# Side-chain recognition of a Pseudomonas DUF7693 domain-containing protein

The target is a DUF7693 domain-containing protein from Pseudomonas: MTPTGETLFLQTNPPTQPRPALSAREVCQILRDAALQTRHLQCLDTRSPVQVDIEGWRLTLDFDGKHLRHCQSCVCPAGREGLFEDWQRYGTDPVSLLSTWELAQIERLLSEGCRST

The starting minibinder is: SSEEQEKLDGEFFQSMALMITDRLVEAGESSEKAIRRLIRKMRKRLKKRFPKEMPFLFAEENKEEIIDALFEEVKELLKNQ

Folding the sequences together gives this model.
Amino acid sequence: MTPTGETLFLQTNPPTQPRPALSAREVCQILRDAALQTRHLQCLDTRSPVQVDIEGWRLTLDFDGKHLRHCQSCVCPAGREGLFEDWQRYGTDPVSLLSTWELAQIERLLSEGCRST
Amino acid sequence: SSEEQEKLDGEFFQSMALMITDRLVEAGESSEKAIRRLIRKMRKRLKKRFPKEMPFLFAEENKEEIIDALFEEVKELLKNQ
Repeated sequence: MTPTGETLFLQTNPPTQPRPALSAREVCQILRDAALQTRHLQCLDTRSPVQVDIEGWRLTLDFDGKHLRHCQSCVCPAGREGLFEDWQRYGTDPVSLLSTWELAQIERLLSEGCRST
Repeated sequence: SSEEQEKLDGEFFQSMALMITDRLVEAGESSEKAIRRLIRKMRKRLKKRFPKEMPFLFAEENKEEIIDALFEEVKELLKNQ
């Protein structure tokens, strides 16, 4: 006689909803962290559109060498994605949510870190 | 001008509060002790990084007033999750 305990299945179901897209606010927060230098921004591709890594967040930025205009896309470390086209439906964009000071800091970091050869 | 500096101080203050709130949410922390500890840590770090840009916010005579103001703002932001 071999009584076996029942296998305990986890009673919590995973969310049944699709993983939500990144909001403009979430991406703005990552840019803010970079502006405050509490997260490190590294330039991955210096040709337009510029690609940067902010501690595992991958961003494609419309930067012309002096001015940052839009965030075209972002992928977070967990694989959630945000796209400019989706954010724009709501009249938002992560870059437009930055303060004047935050934007200037990001532009300086990009100018210094994404210099073309 | 004094008005331009006041606006810049307000923007930086809000940037600090938002960044601190995001870190607390990520860590799952909301106790008063945790909030105040992180505020003090980040204020010290940012004062070292941006000492000339925010002289009012980082003046020692304003330290406790600014920490208390940040605490109230972070508390409010955490409620609006």

All structures and effects described here come from computation, and none has been measured by experiment.

## The middle of the first helix

The binder is changed by S15A, and what follows for predicted binding is enhancement. Ser15, in the binder's first helix, forms a hydrogen bond to target Glu102. Alanine gives up that bond but still touches Glu102 and adds contacts with target Arg32 and Leu36. Binder Lys7 also gains a hydrogen bond to target Thr100. A methyl group plausibly suits this partly nonpolar site, and the variant becomes the incumbent, the design on which further substitutions are made.

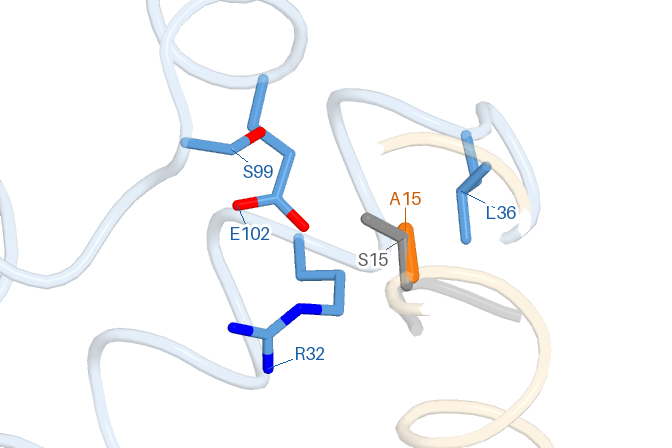
S15A beside target Arg32, Leu36, Ser99 and Glu102, with the old side chain gray, the new one orange and target residues blue. Each close-up shows one of several predicted models, with close polar atoms joined by dashes; the discussion ignores those that don't recur across predictions.

Here is the call for D22L: predicted binding is sharply down. Binder Asp22 lies against target Gln29 and near the like charge of target Asp33. Leucine would remove that repulsion, yet the variant cannot be placed reliably on the target. The site may need a polar side chain, although the contacts do not establish why.

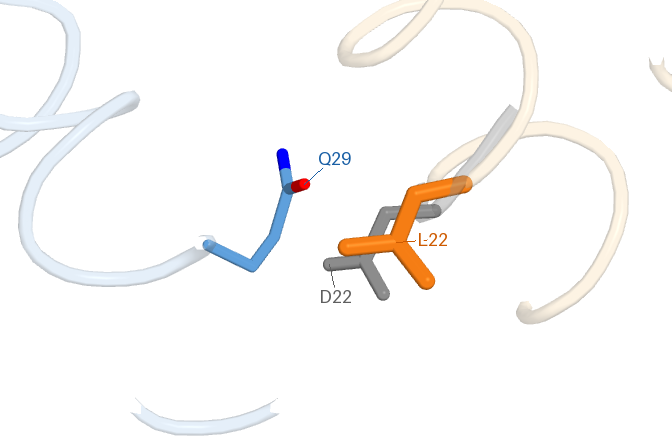
D22L beside target Gln29.

With M19L, the binder's hold on the target is predicted to be looser. Binder Met19 reaches both Leu36 and Thr38 of the target, whereas leucine reaches only Leu36. Binder Arg23 gains a salt bridge to target Asp33 but also approaches the positive charge of target Arg39. The flexible, unbranched methionine seems to fit better, and it stays.

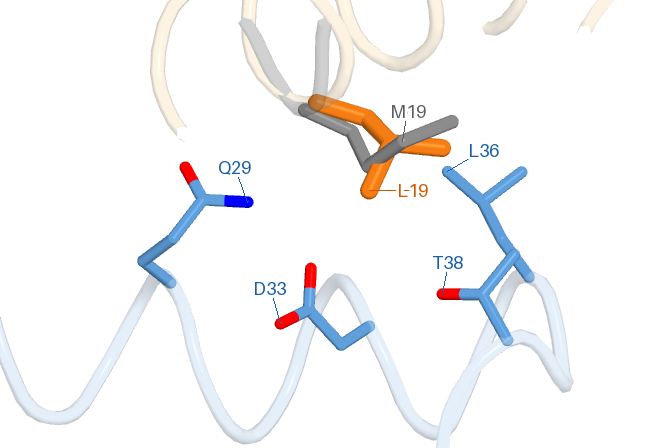
M19L among target Gln29, Asp33, Leu36 and Thr38.

## Contacts with target Trp101 and Gln37

Two substitutions are made together, L8E and R49S, and the computed outcome for binding is an improvement. In the binder's first helix, Glu8 rests against target Trp101 as leucine did. In its second helix, Ser49 only grazes target Gln37, losing the hydrogen bond and packing that arginine supplied. That bond is evidently dispensable here, but the contacts do not explain the gain, and neither substitution can be credited alone. Both pass into the incumbent.

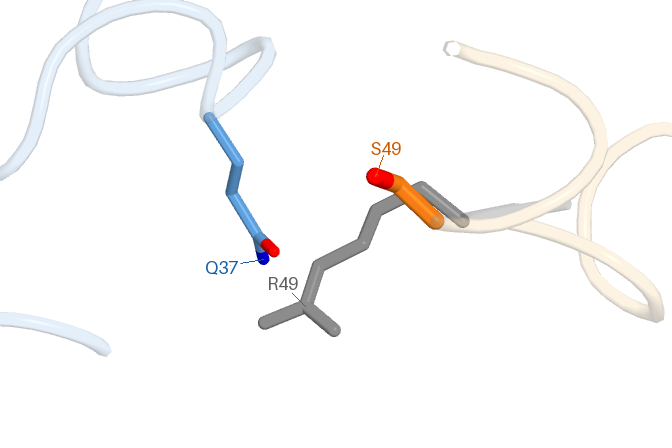
R49S beside target Gln37.

## Along the binding face of the first helix

The reversal A15S has essentially no net effect on predicted binding. Serine recovers its hydrogen bond to target Glu102 and keeps the contact with target Leu36, but loses the one with target Arg32. Binder Asp22 gains a hydrogen bond to target Gln29. Polar bonding and packing appear to trade evenly, so alanine's earlier advantage may depend on the surrounding sequence. The incumbent keeps Ala15.

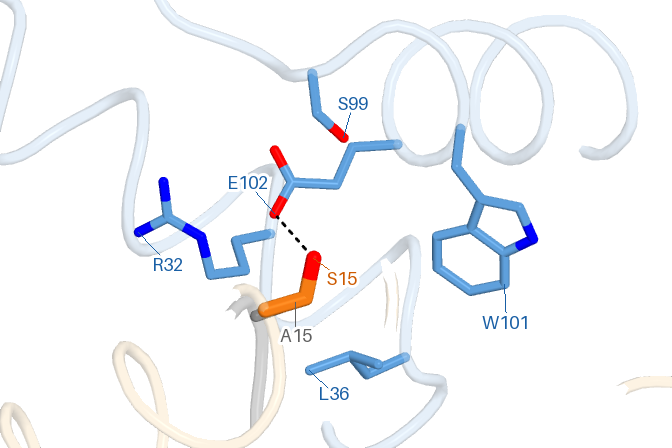
A15S among target Arg32, Leu36, Ser99, Trp101 and Glu102.

For E11K, computed binding is far down. In the incumbent, Glu11 touches target Ser99 and Trp101 and forms a hydrogen bond to the Trp101 backbone. Lysine keeps only the packing against Trp101. Elsewhere, binder Glu8 leaves that tryptophan, and binder Ala15 leaves target Arg32 and Leu36.

New salt bridges join binder Asp22 to target Arg32 and binder Arg23 to target Asp33, and Arg23 also bonds to target Thr38, but these do not compensate. The carboxylate probably anchors the helix by accepting a backbone hydrogen bond, which lysine's side chain cannot do.

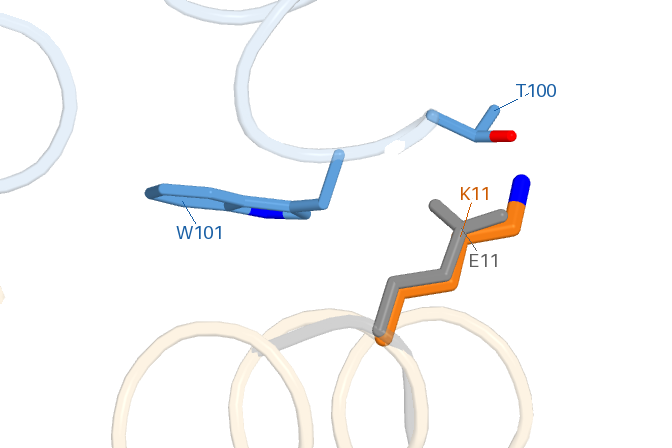
E11K near target Thr100 and Trp101, with the old binder laid onto the new pose.

The substitution L18D leaves the modelled hold on the target much looser. Binder Leu18 lies against target Arg32. Aspartate also touches that arginine but forms no salt bridge, and binder Ala15 loses its own contact with it. Arginine offers a hydrocarbon stem as well as a charge, and nonpolar packing seems to be what counts here.

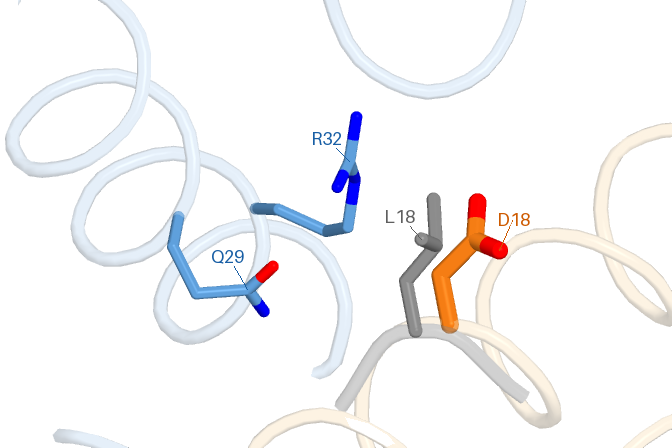
L18D beside target Gln29 and Arg32.

## The cluster around target Leu36

A change is made in the binder's second helix, L46H, and the expected outcome for binding is a decline. Leu46 contacts target Leu36. Histidine keeps that contact and adds target Thr38, while binder Arg23 comes near the like charge of target Arg39. That repulsion, or a polar ring beside an aliphatic side chain, may outweigh the added contact.

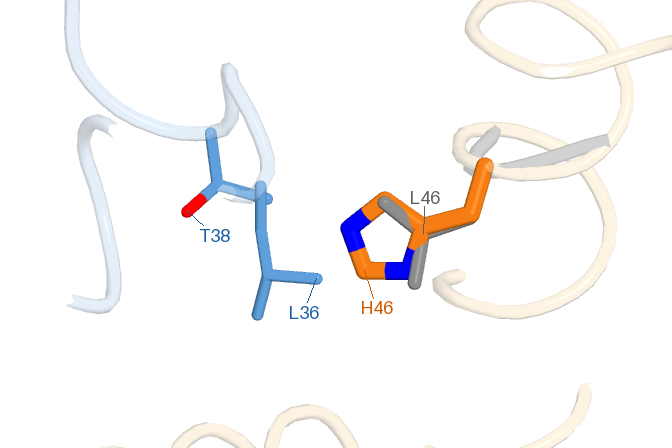
L46H beside target Leu36 and Thr38.

The binder is changed by A15G, and severe impairment of binding is predicted. The methyl group of Ala15 sits among target Arg32, Leu36 and Glu102, and without it no dependable bound arrangement emerges. Glycine offers no side chain to pack and tends to destabilize helices. Either property could explain why it fares so much worse than alanine or serine.

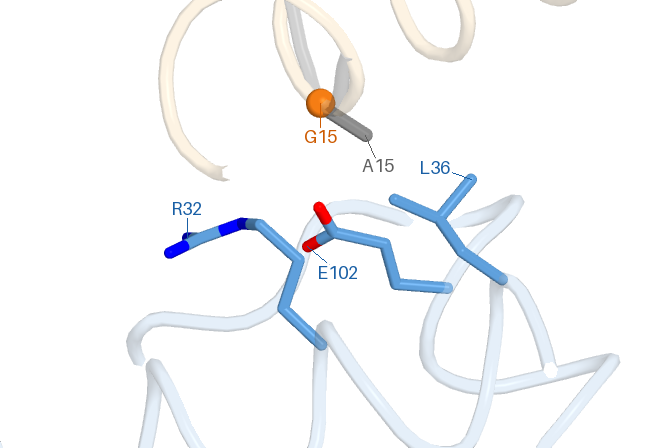
A15G near target Arg32, Leu36 and Glu102, with the variant laid onto the earlier design's pose.

The call for F50L is that predicted binding is steeply down. From a loop of the binder, Phe50 spans target Leu36, Gln37 and Trp101. With leucine, the binder's position on the target becomes uncertain. Hydrophobicity alone appears insufficient, and the broad aromatic ring is probably needed to bridge these residues.

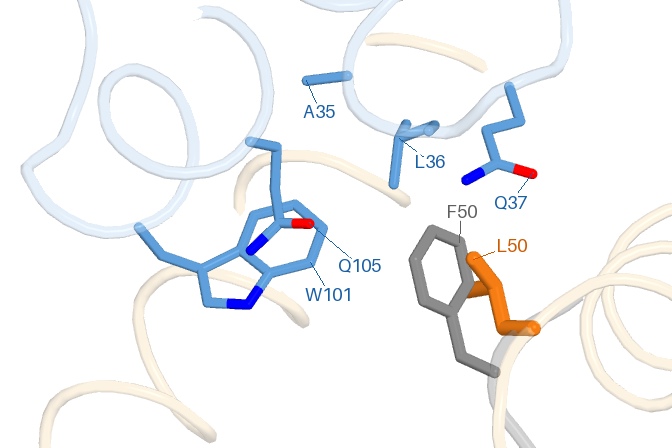
F50L near target Ala35, Leu36, Gln37, Trp101 and Gln105, with the variant laid onto the earlier design's pose.

When K7W and A15G are combined, the computed hold is far looser. The pair removes the side chain that bonds to target Thr100 and the methyl group that meets target Arg32, Leu36 and Glu102. No trustworthy complex results. Since A15G is already very damaging alone, this variant says little about tryptophan at binder position 7.

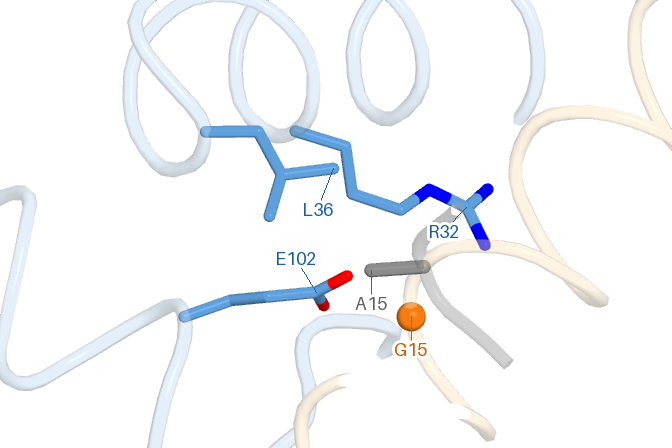
A15G in the double variant, beside target Arg32, Leu36 and Glu102.

For F12N, the predicted outcome is a large decline in binding. Phe12, in the binder's first helix, contacts both Leu36 and Trp101 of the target, and the asparagine variant has no well-defined placement. A small polar amide is presumably a poor partner for these two hydrophobic side chains.

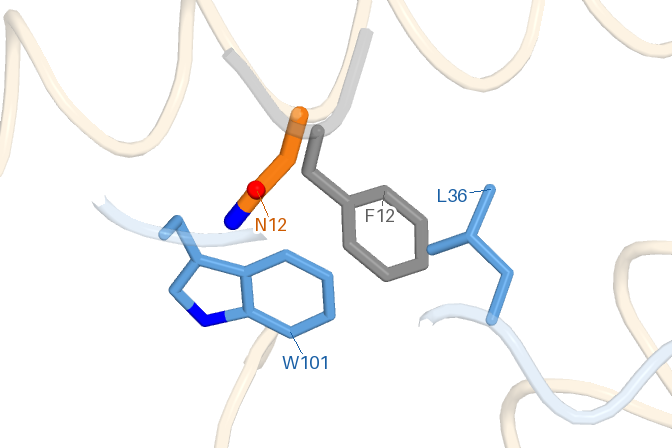
F12N beside target Leu36 and Trp101.

The substitution M19F brings marked impairment of modelled binding. In the present incumbent, Met19 touches only target Leu36, while phenylalanine also reaches target Asp33 and Thr38. Binder Arg23 again approaches target Arg39. More contact is not necessarily better contact: a rigid ring may sit poorly beside a carboxylate. As with leucine at this position, the result suggests that methionine's flexibility is useful.

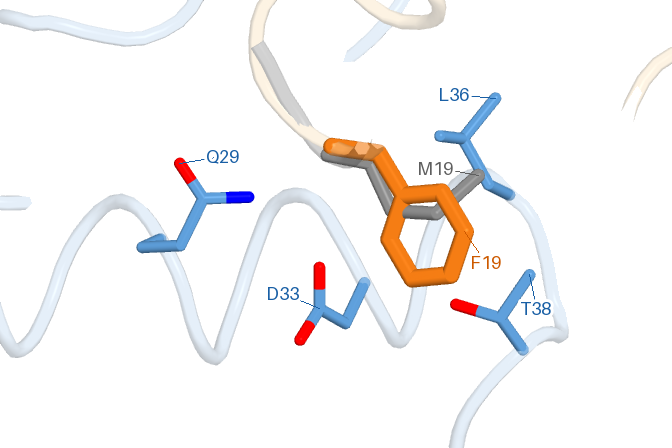
M19F among target Gln29, Asp33, Leu36 and Thr38.

## The first helix from target Arg32 to Trp101

Here is the call for L18V: expected binding is far down. Valine at binder position 18 still touches target Arg32, so the contacts alone do not explain the loss. It is shorter than leucine and branches at the beta carbon, which may weaken both the packing and the helix.

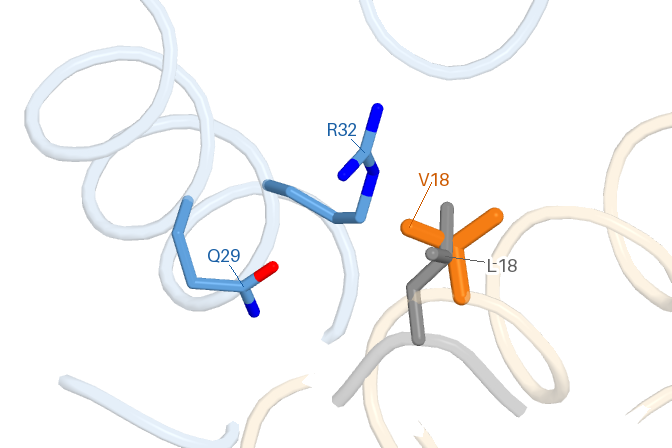
L18V beside target Gln29 and Arg32.

With E8A, the binder's predicted hold is tighter. Glu8 rests against target Trp101, whereas alanine scarcely reaches it, and binder Glu11 gains a contact with target Thr100. A small, helix-favoring residue may let Glu11 settle more closely, while also removing a charge from beside the indole ring. Ala8 joins the incumbent.

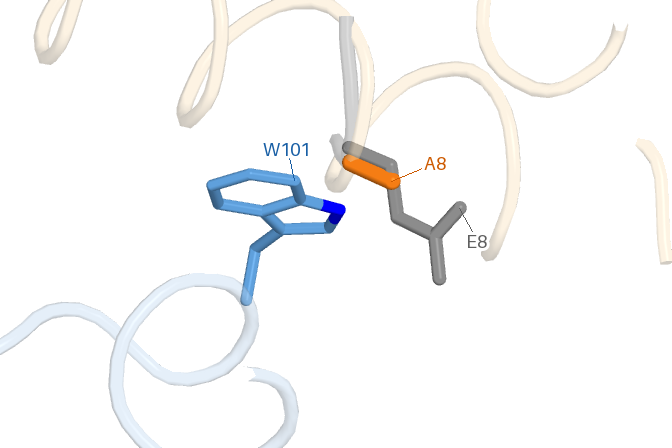
E8A beside target Trp101.

The binder receives A8F and L18I together, and the computed outcome is a steep decline in binding. Phe8 restores packing against target Trp101, and Ile18 keeps the contact with target Arg32. Binder Ala15 loses target Glu102, and binder Asp22 is no longer near target Asp33, suggesting a shifted helix. Bulk at position 8 or valine-like branching at position 18 could be responsible, and the two cannot be separated.

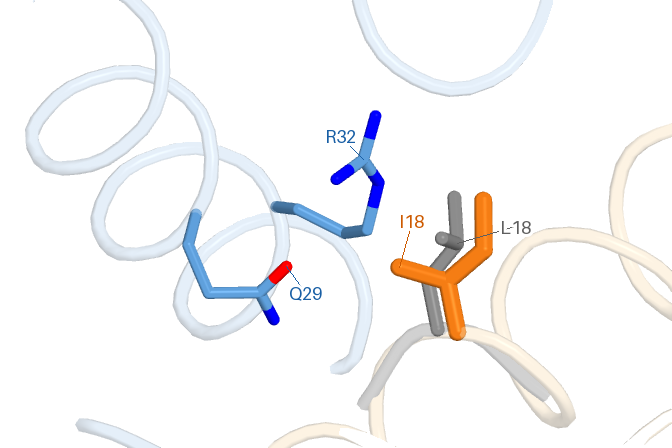
L18I beside target Gln29 and Arg32.

The binder is changed by M19L and R23V, and what follows for predicted binding is severe impairment. In the incumbent, Met19 meets target Leu36 and Arg23 only brushes target Thr38. The variant finds no reliable position on the target. M19L alone was harmful in an earlier incumbent, and valine may add a cost in helix stability, but its share is unknown.

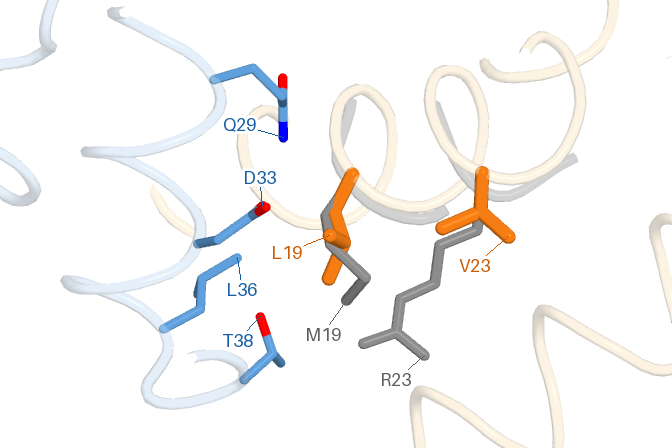
M19L and R23V among target Gln29, Asp33, Leu36 and Thr38.

For F12L, modelled binding is sharply down. Leucine keeps the contact with target Trp101 but loses the one with target Leu36, and binder Lys7 loses its hydrogen bond to target Thr100. Taken with F12N, this suggests that position 12 needs the reach of phenylalanine as well as its nonpolar character. The incumbent keeps Phe12.

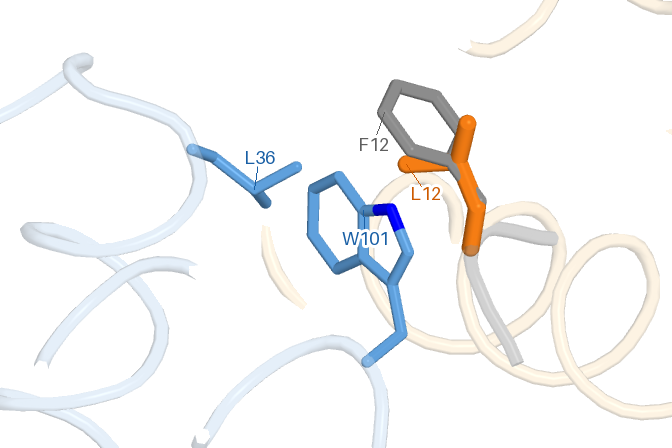
F12L beside target Leu36 and Trp101.

## The interface as a whole

The best design differs from the start by L8A, S15A and R49S. It is predicted to bind far better, with a confidently modelled interface. Its sequence is: SSEEQEKADGEFFQAMALMITDRLVEAGESSEKAIRRLIRKMRKRLKKSFPKEMPFLFAEENKEEIIDALFEEVKELLKNQ

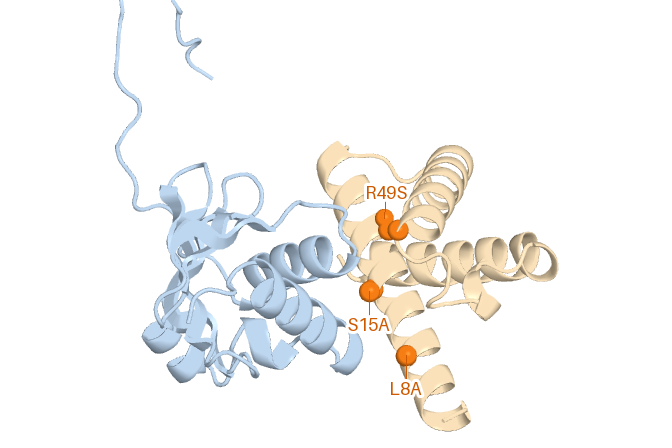
The whole final complex, with the target pale blue, the binder pale orange and side chains that differ from the start as orange spheres.

The predictions favor a hydrophobic cluster around target Leu36 and Trp101. Binder Phe12 and Phe50 each bridge the two, and leucine replaces neither. Flexible Met19 and aliphatic Leu46 of the binder complete the cover of Leu36. On the binder's first helix, the favored residues are glutamate at 11 for the Trp101 backbone, leucine at 18 against target Arg32, alanine at 8, and alanine or serine at 15. Binder Asp22 is better kept than made leucine, despite its like-charged neighbor.

Binder Lys7, Arg45 and Met54 contact target Thr100, Thr38 and Trp101, respectively, but no variant isolates their value. A hydrogen bond from binder position 49 appears unnecessary.

In the binder, the predictions disfavor lysine at 11, smaller side chains at 12 and 50, glycine at 15, aspartate or valine at 18, leucine or phenylalanine at 19, and histidine at 46. They favor side chains that fit the target's nonpolar patch over those that merely add contacts or salt bridges around it.